The starting design was an antibody Fv modelled against a kinase from Eubacteriales, possibly a single domain of it. All structures and effects on binding described here were predicted by computer, and none was measured in a laboratory.

Target sequence: MRLEKVQDALNKKNIKFEYTEEDGCGSLDFMFRGLKFHVWEYEDNGWGAETNIYAAGRSEDIDGDYEEKISAEILSWPDMINN

Starting design: VH: QVQLVQSGAEVKKPGSSVKVSCKASGGLASNTLISWVRQAPGQGLEYLGEVLLSTGTANYNKKFKGRVTITADKSTSTAYMELSSLRSEDTAVYYCARERVLKTYKGSSRQYWGQGTMVTVSS VL: DVVMTQSPLSLPVTLGQPASISCRSSQSLLDSDGDTFLNWFQQRPGQSPRRLIYKASWLLSGVPDRFSGSGSGTDFTLKISRVEAEDVGVYYCMQNLKGPGTFGQGTKLEIK

Here is the predicted structure of the unmutated complex.
């Protein structure tokens, strides 16, 4: 199982997600405030992820410590309202 | 740092075949889609076909059905396009491109293009 | 194969003014999951093509915010809110719902 830090961040925010894995690369797809978000790993001369978590209509490529960066952004989101 | 490096320019006679190679630095994963696109001088882009490495499934533009074969060799990280029965109108720059295809075939945004290979068909 | 039809084929624009390019597909590009498999590509003079927009409206990394895509089903639009000199080139719509992918004819954007 991959993207465990990102999965932990999503769980802490009570955000439901779908996880898939292909050729050793993990993928997360989820909804937040009615918008579709994704975190899709790639291994293209090093690990990274393409994601739209910074802006729902824009994909960004994040290299290096991408799980930490993506998790930090998700944890910064407003909490889900339970009532 | 991911690069697609294509084989060099070729001059061919009508009726012959050409095989263009496309080598990917960093390897070719099974979830890779390899596409081939050509562009005749002064003309638009024309899709030749594609192969999904995970299944070996290839789809070809009907205009070229029977003349185009697209293959890949994961052990050498190299994809190939072969066009047979060449005609003068096949003179074009031939591009390879690669992208990831997720398990549900959702299509990722990342795409890499080769530098292009000029193929000239003349008598 | 899905036929993609662009208009206009030639688009002279004044710097700083908006530009709009239309694309129509012969079949719906909407999949069963609600995603629309329409892409926009840019080819600058002497360069390989690059993807600007996927799934009709999603911008790729590094693409300026002045680009936007819209549309659904069979009718799509690429807009540039304020054209800059670096935007010169040929723009193509392309579908990747039904294999093999197919391109529109291209729209040549020029500064007049």
């Amino acid at each position: 199982m991959r993207l465990e830090k990102v999965q932990d961040a999503l769980n802490k925010k009570n955000i439901k997600f779908e996880y898939t894995e292909e050729d050793g690369c993990g993928s997360l797809d989820f909804m937040f405030r009615g918008l579709k978000f994704h975190v899709w790993e790639y291994e293209d001369n090093g690990w990274g992820a393409e994601t739209n978590i910074y802006a729902a209509g824009r994909s960004e490529d994040i290299d290096g410590d991408y799980e930490e960066k993506i998790s930090a952004e998700i944890l910064s989101w407003p909490d889900m309202i339970n009532n | 740092q991911v690069q697609l490096v294509q084989s060099g320019a070729e001059v061919k006679k009508p009726g012959s075949s050409v095989k263009v190679s496309c080598k990917a630095s960093g390897g070719l994963a099974s979830n890779t889609l390899i596409s081939w696109v050509r562009q005749a001088p002064g003309q638009g882009l024309e899709y030749l076909g594609e192969v999904l490495l995970s299944t070996g499934t290839a789809n070809y533009n009907k205009k070229f059905k029977g003349r185009v074969t697209i293959t890949a060799d994961k052990s050498t990280s190299t994809a190939y396009m072969e066009l047979s029965s060449l005609r003068s109108e096949d003179t074009a720059v031939y591009y390879c491109a690669r992208e990831r295809v997720l398990k549900t075939y959702k299509g990722s945004s990342r795409q890499y293009w080769g530098q292009g290979t000029m193929v000239t068909v003349s008598s | 194969d899905v036929v993609m039809t662009q208009s206009p084929l030639s688009l002279p624009v004044t710097l700083g003014q908006p530009a709009s390019i239309s694309c129509r597909s012969s079949q719906s590009l909407l999949d069963s999951d609600g995603d629309t498999f329409l892409n926009w590509f840019q080819q600058r003079p002497g360069q390989s093509p690059r993807r600007l927009i996927y799934k009709a409206s999603w911008l790729l990394s590094g693409v300026p915010d002045r680009f936007s895509g819209s549309g659904s089903g069979t009718d799509f639009t690429l807009k540039i809110s304020r054209v800059e000199a670096e935007d010169v080139g040929v723009y193509y719509c392309m579908q990747n719902l039904k294999g093999p992918g197919t391109f529109g004819q291209g729209t040549k954007l020029e500064i007049k």

Residues are numbered sequentially along each chain. Antibody residues are marked heavy or light, and all others belong to the target.

The Fv sat on an acidic surface of strands and loops. In CDR-H3, heavy Arg100 and Arg110 formed salt bridges, while heavy Leu102 rested on Trp40. CDR-H1 reached Asp23, and CDR-L2 ran along Gly57 to Ser59, backbone against backbone. Each design was made from the best one so far, called the parent.

## Design 1

Heavy serine 108 to arginine was paired with light leucine 59 to valine. The serine had touched Trp40 and hydrogen-bonded to Glu50; the leucine had lain against Arg58, its backbone bonded to Gly57 and Ser59. The design badly underperformed in silico. No reliable pose emerged, so contacts could not show which mutation was responsible.

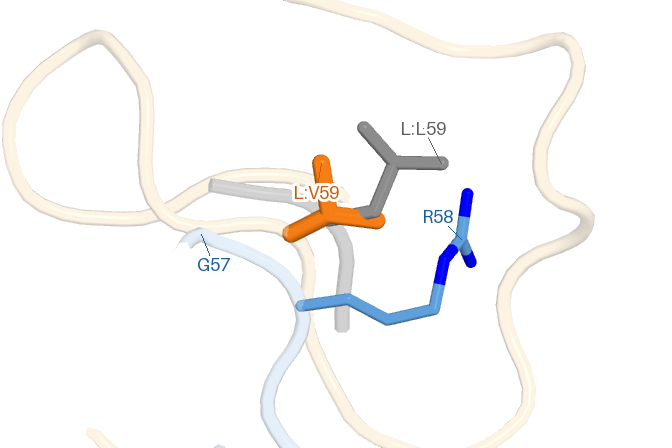
Light leucine 59 to valine near Gly57 and Arg58, with the old side chain gray, the new one orange and target residues blue. Throughout, dashed lines are the polar contacts of just the one model drawn; the text goes by what most predictions agree on, which may be fewer bonds.

## Design 2

Heavy serine 108 to tryptophan altered the same Glu50 partner, while heavy arginine 110 to alanine replaced a residue that bridged Asp44 and Asp61. This pair underperformed by a wide margin, again without a dependable pose. Crowding, lost positive charge or both may have contributed.

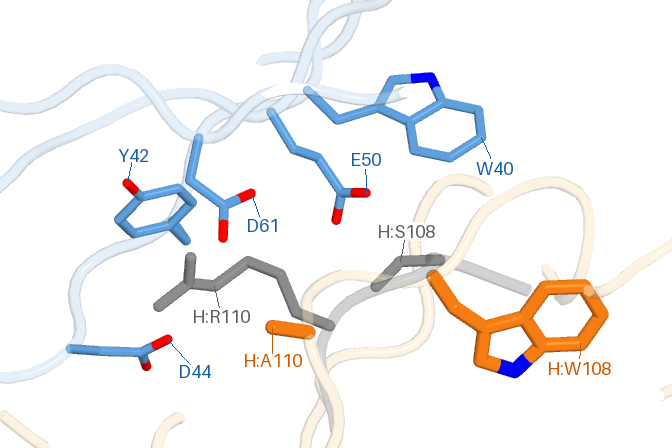
Heavy serine 108 to tryptophan and arginine 110 to alanine, laid onto the parent's pose near Trp40, Asp44, Glu50 and Asp61.

## Design 3

Heavy asparagine 31 to threonine came with heavy leucine 102 to phenylalanine. The asparagine's backbone had bonded to Asp23, and the leucine had touched Trp40. The result outperformed the parent in silico, and both mutations were kept. Threonine added packing and a side-chain hydrogen bond at Asp23, while phenylalanine lay against Glu22 and Cys25. Either could have improved the fit around this loop.

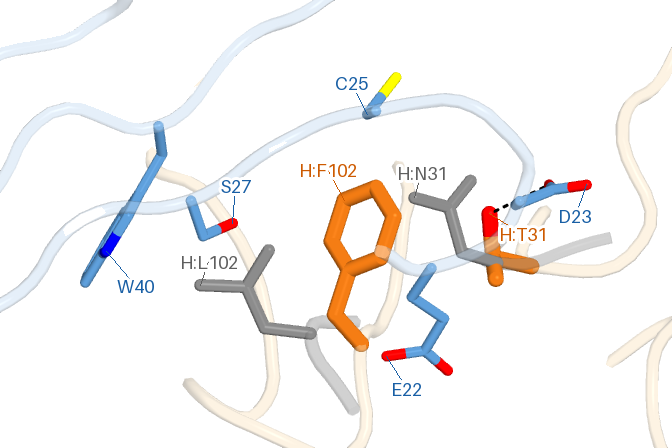
Heavy asparagine 31 to threonine and leucine 102 to phenylalanine near Glu22, Asp23, Cys25 and Trp40.

## Design 4

Heavy alanine 29 to lysine and heavy glycine 107 to isoleucine replaced residues that only grazed Asp23 and Trp40, respectively. Outperforming in silico, this design became the parent. Lysine formed a salt bridge with Glu43 and bonded to its backbone, whereas isoleucine still hardly reached Trp40. The contacts suggested a useful new anchor, though neither mutation was tested alone.

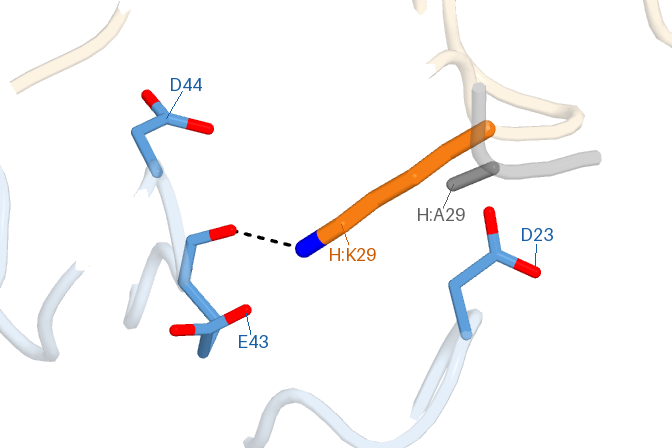
Heavy alanine 29 to lysine near Asp23, Glu43 and Asp44.

## Design 5

Heavy arginine 100 to lysine accompanied light serine 61 to threonine. The arginine had engaged Glu50 and the Glu41 backbone; the serine had bonded to Ser59, Glu60 and Asp61. Together they underperformed in silico. Lysine lost the Glu50 salt bridge, perhaps for lack of reach, and threonine lost contact with Glu60. Either loss might have mattered.

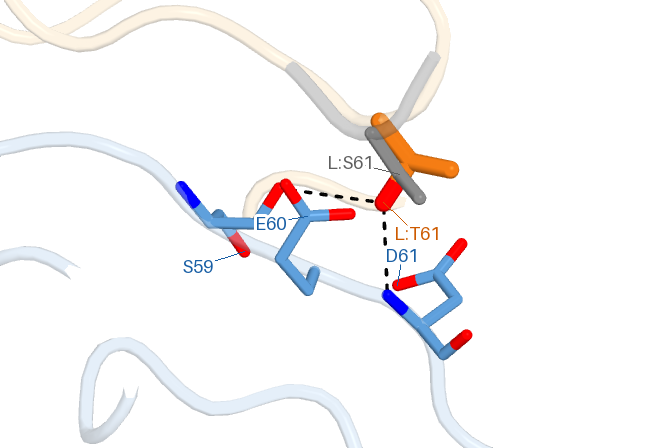
Light serine 61 to threonine near Ser59, Glu60 and Asp61.

## Design 6

Heavy serine 30 to asparagine changed a residue that held Asp23 through both backbone and side chain. The mutation underperformed in silico. Only the backbone bond survived, and neighbouring heavy Lys29 lost its salt bridge, suggesting that the longer side chain unsettled the loop.

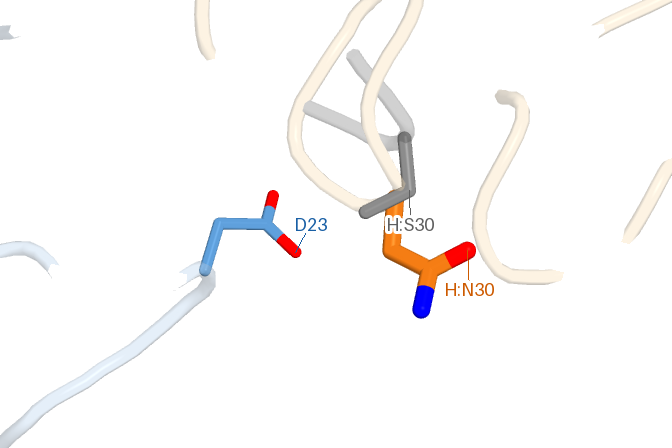
Heavy serine 30 to asparagine beside Asp23.

## Design 7

Light leucine 60 to valine shortened a residue whose backbone bonded to Arg58. It outperformed the parent in silico and was carried forward. Valine only brushed Arg58 and Ser59. Elsewhere, heavy Lys106 gained packing against Ser27, but heavy Arg100 lost its Glu50 salt bridge. The contacts did not readily explain the gain.

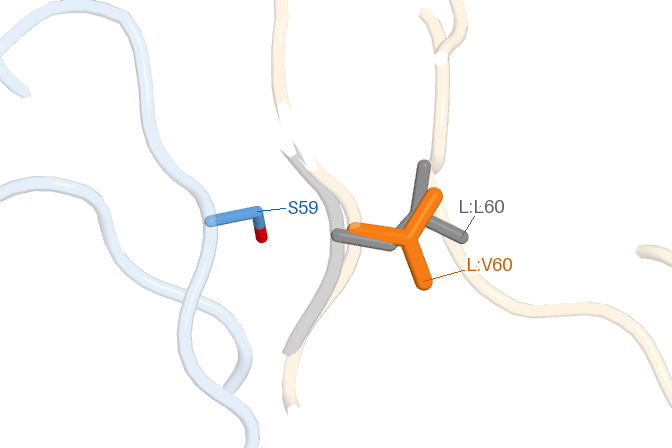
Light leucine 60 to valine beside Ser59.

## Design 8

Heavy serine 108 to valine exchanged the side chain that hydrogen-bonded to Glu50. In silico, the design underperformed. Valine leaned on Trp40 but had no hydroxyl to offer the carboxylate. Along with the arginine and tryptophan designs, this suggested a site suited to a small hydrogen-bond donor.

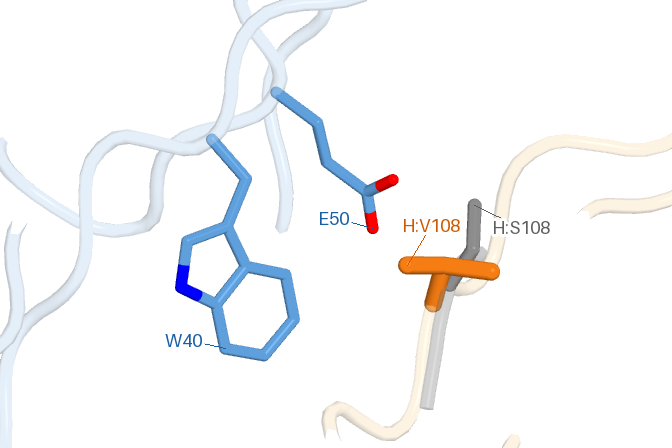
Heavy serine 108 to valine near Trp40 and Glu50.

## Design 9

Heavy lysine 103 to arginine was combined with light leucine 59 to glutamine. The old residues had rested against Glu22 and Arg58, respectively. The design roughly matched the parent, which was retained. Arginine added a salt bridge to Glu22, and glutamine a hydrogen bond to Arg58. Such bonds compete with water, which may explain why they brought no clear benefit.

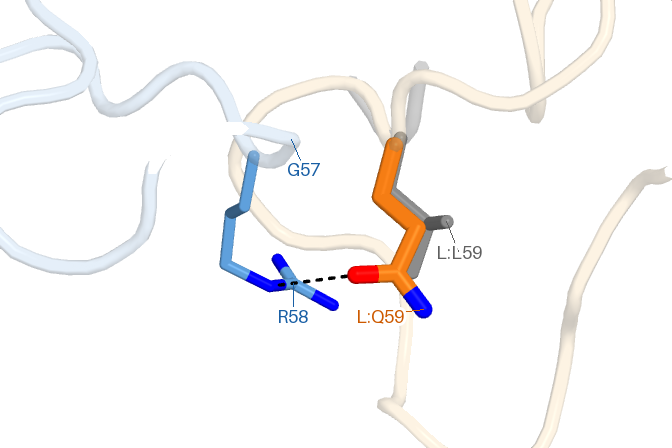
Light leucine 59 to glutamine near Gly57 and Arg58.

## Design 10

Heavy lysine 106 to isoleucine went with light serine 61 to histidine. The lysine had bonded to Thr20, paired with Asp29 and touched Ser27 and Trp40; the serine had engaged Ser59 through Asp61. This combination underperformed in silico. Histidine preserved the serine's contacts, but isoleucine kept only Trp40, so losing the lysine's charged tip was a plausible cause.

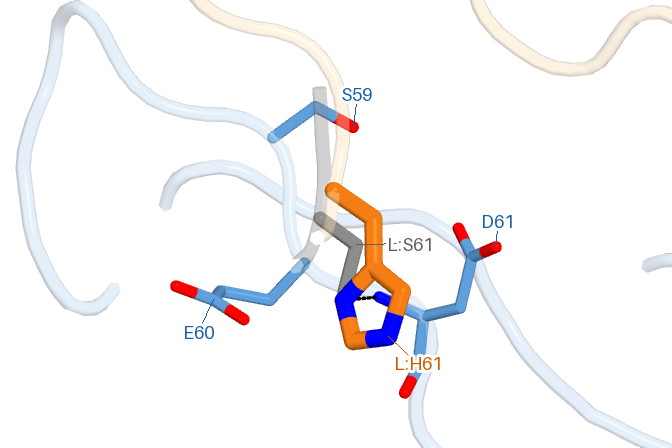
Light serine 61 to histidine near Ser59, Glu60 and Asp61.

## Design 11

Heavy threonine 31 to lysine was joined by heavy arginine 110 to methionine. The threonine had bonded to Asp23, and the arginine to Tyr42, Asp44 and Asp61. The design underperformed severely in silico, and its pose shifted. Lysine found a salt bridge with Glu22, but methionine made no lasting contact. As with alanine, a neutral side chain probably suited this acidic spot poorly, although each came with a second mutation.

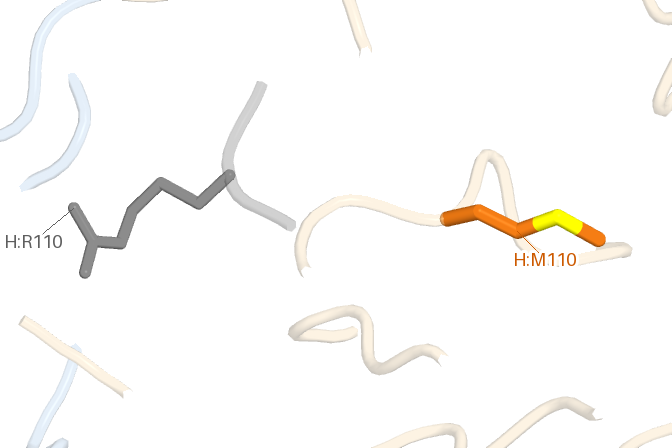
Heavy arginine 110 to methionine, with the parent laid onto the new pose and no target residue close enough to draw.

## Design 12

Heavy lysine 106 to tyrosine changed only the partner of Thr20, Ser27, Asp29 and Trp40. It underperformed the parent in silico. The ring merely skimmed Trp40, supporting the idea that this position benefited from a flexible, positive side chain able to reach Asp29.

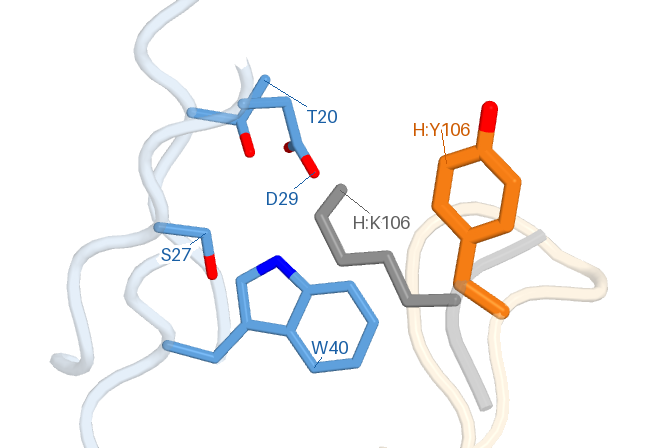
Heavy lysine 106 to tyrosine near Thr20, Ser27, Asp29 and Trp40.

## Design 13

Heavy arginine 110 to lysine again altered the bridge between Asp44 and Asp61. Performance in silico was about level, and the parent stayed. Lysine kept the salt bridges and packing without the Tyr42 hydrogen bond, implying that charge mattered more than arginine's particular shape.

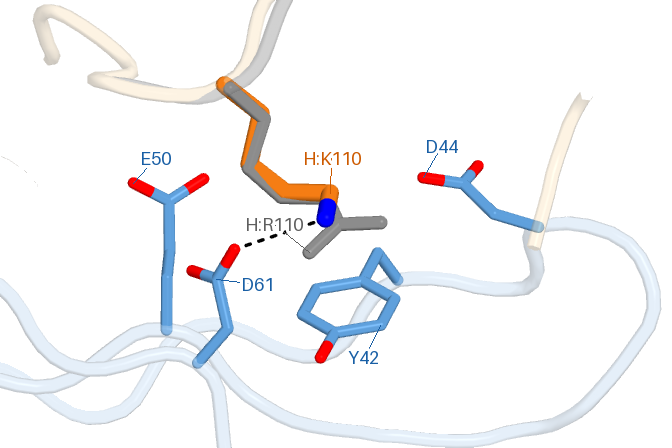
Heavy arginine 110 to lysine near Tyr42, Asp44, Glu50 and Asp61.

## Design 14

Heavy lysine 29 to tyrosine replaced the salt-bridge partner of Glu43. The design was on a par with the parent in silico and was not adopted. Tyrosine kept the bond to the Glu43 backbone, touched Asp23 and bonded to Asp44. Reach and hydrogen bonding could apparently stand in for charge here.

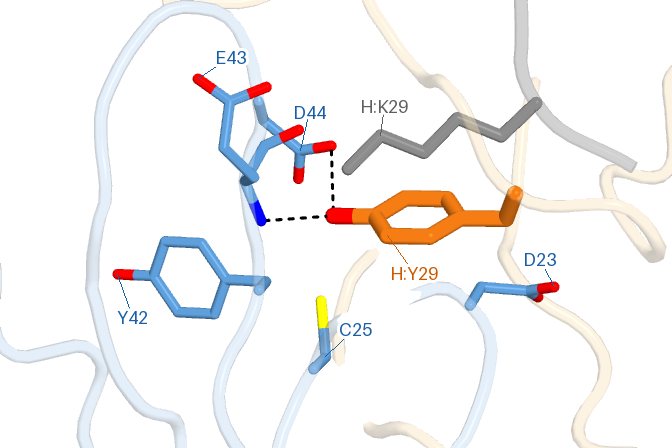
Heavy lysine 29 to tyrosine near Asp23, Glu43 and Asp44.

## Design 15

Heavy isoleucine 107 to methionine came with light serine 61 to asparagine. The isoleucine had grazed Trp40, and the serine had bonded along Ser59 to Asp61. The pair underperformed in silico. Methionine stayed at the fringe, while asparagine lost the Glu60 hydrogen bond, a possible cause shared with the earlier threonine.

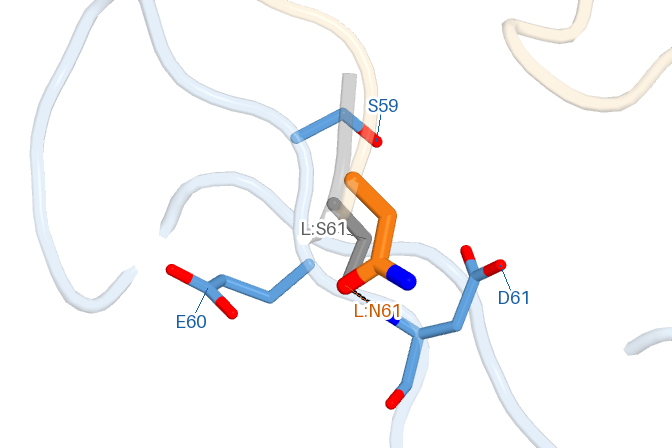
Light serine 61 to asparagine near Ser59, Glu60 and Asp61.

## Design 16

Heavy isoleucine 107 to valine, at the edge of Trp40, accompanied light tryptophan 58 to leucine, where the ring had covered His38, Asn52 and Gly57. Little changed in silico, so the parent remained. Valine still only skimmed Trp40, and leucine touched just Gly57, suggesting that the ring's wider packing was dispensable.

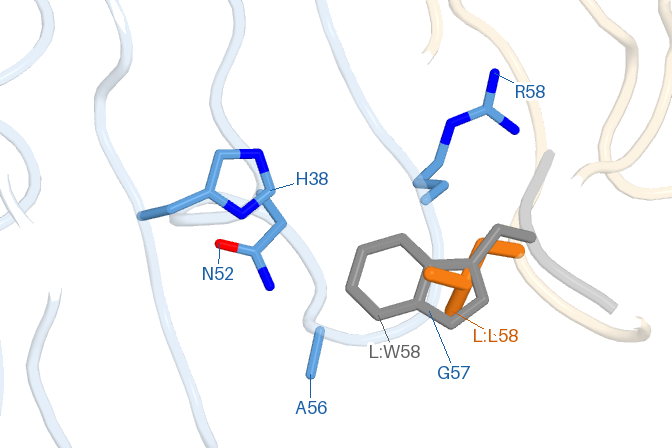
Light tryptophan 58 to leucine near His38, Asn52 and Gly57.

## Design 17

Heavy tyrosine 105 to histidine was paired with light valine 60 to tyrosine. The old residues had faint contacts, the first with Glu18 and the second with Arg58 and Ser59. This design underperformed in silico. Histidine held no stable contact, and the new tyrosine only brushed Arg58, Ser59 and Asp61. These small differences left the result unexplained.

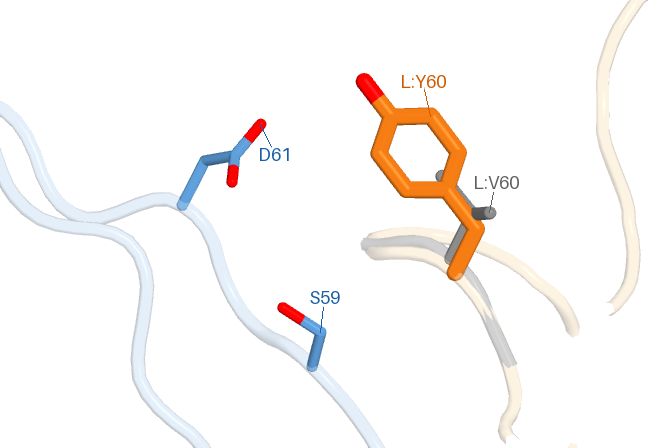
Light valine 60 to tyrosine near Ser59 and Asp61.

## What the predictions favored

Design 7 was the best overall and far outperformed the start in silico. It carried heavy Lys29, Thr31, Phe102 and Ile107, plus light Val60, in a confidently predicted interface.

Final design: VH: QVQLVQSGAEVKKPGSSVKVSCKASGGLKSTTLISWVRQAPGQGLEYLGEVLLSTGTANYNKKFKGRVTITADKSTSTAYMELSSLRSEDTAVYYCARERVFKTYKISSRQYWGQGTMVTVSS VL: DVVMTQSPLSLPVTLGQPASISCRSSQSLLDSDGDTFLNWFQQRPGQSPRRLIYKASWLVSGVPDRFSGSGSGTDFTLKISRVEAEDVGVYYCMQNLKGPGTFGQGTKLEIK

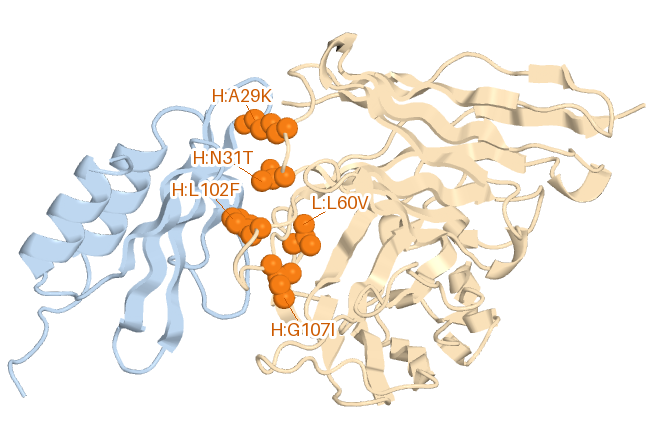
The whole final complex, with the target pale blue, the binder pale orange and side chains that differ from the start as orange spheres.

The predictions favored positive charge placed where it met the target's acidic groups: arginine or lysine at heavy 110 for Asp44 and Asp61, and lysine at heavy 106 for Asp29. They preferred serine at heavy 108, beside Glu50, and at heavy 30, although the latter's Asp23 contact did not persist in the final model. Heavy 29 suited a long hydrogen-bond donor, either lysine or tyrosine, and heavy Thr31 and Phe102 helped as a pair.

On the light chain, positions 59 and 61 supplied backbone pairing with the target, and valine was preferred to leucine at 60. Light Ser61 and heavy Arg100 looked worth keeping, though both were changed only alongside other mutations. The predictions argued against neutral side chains at heavy 106 or 110, against enlarging the serines at heavy 30 or 108, and against assuming that an added contact meant a better design.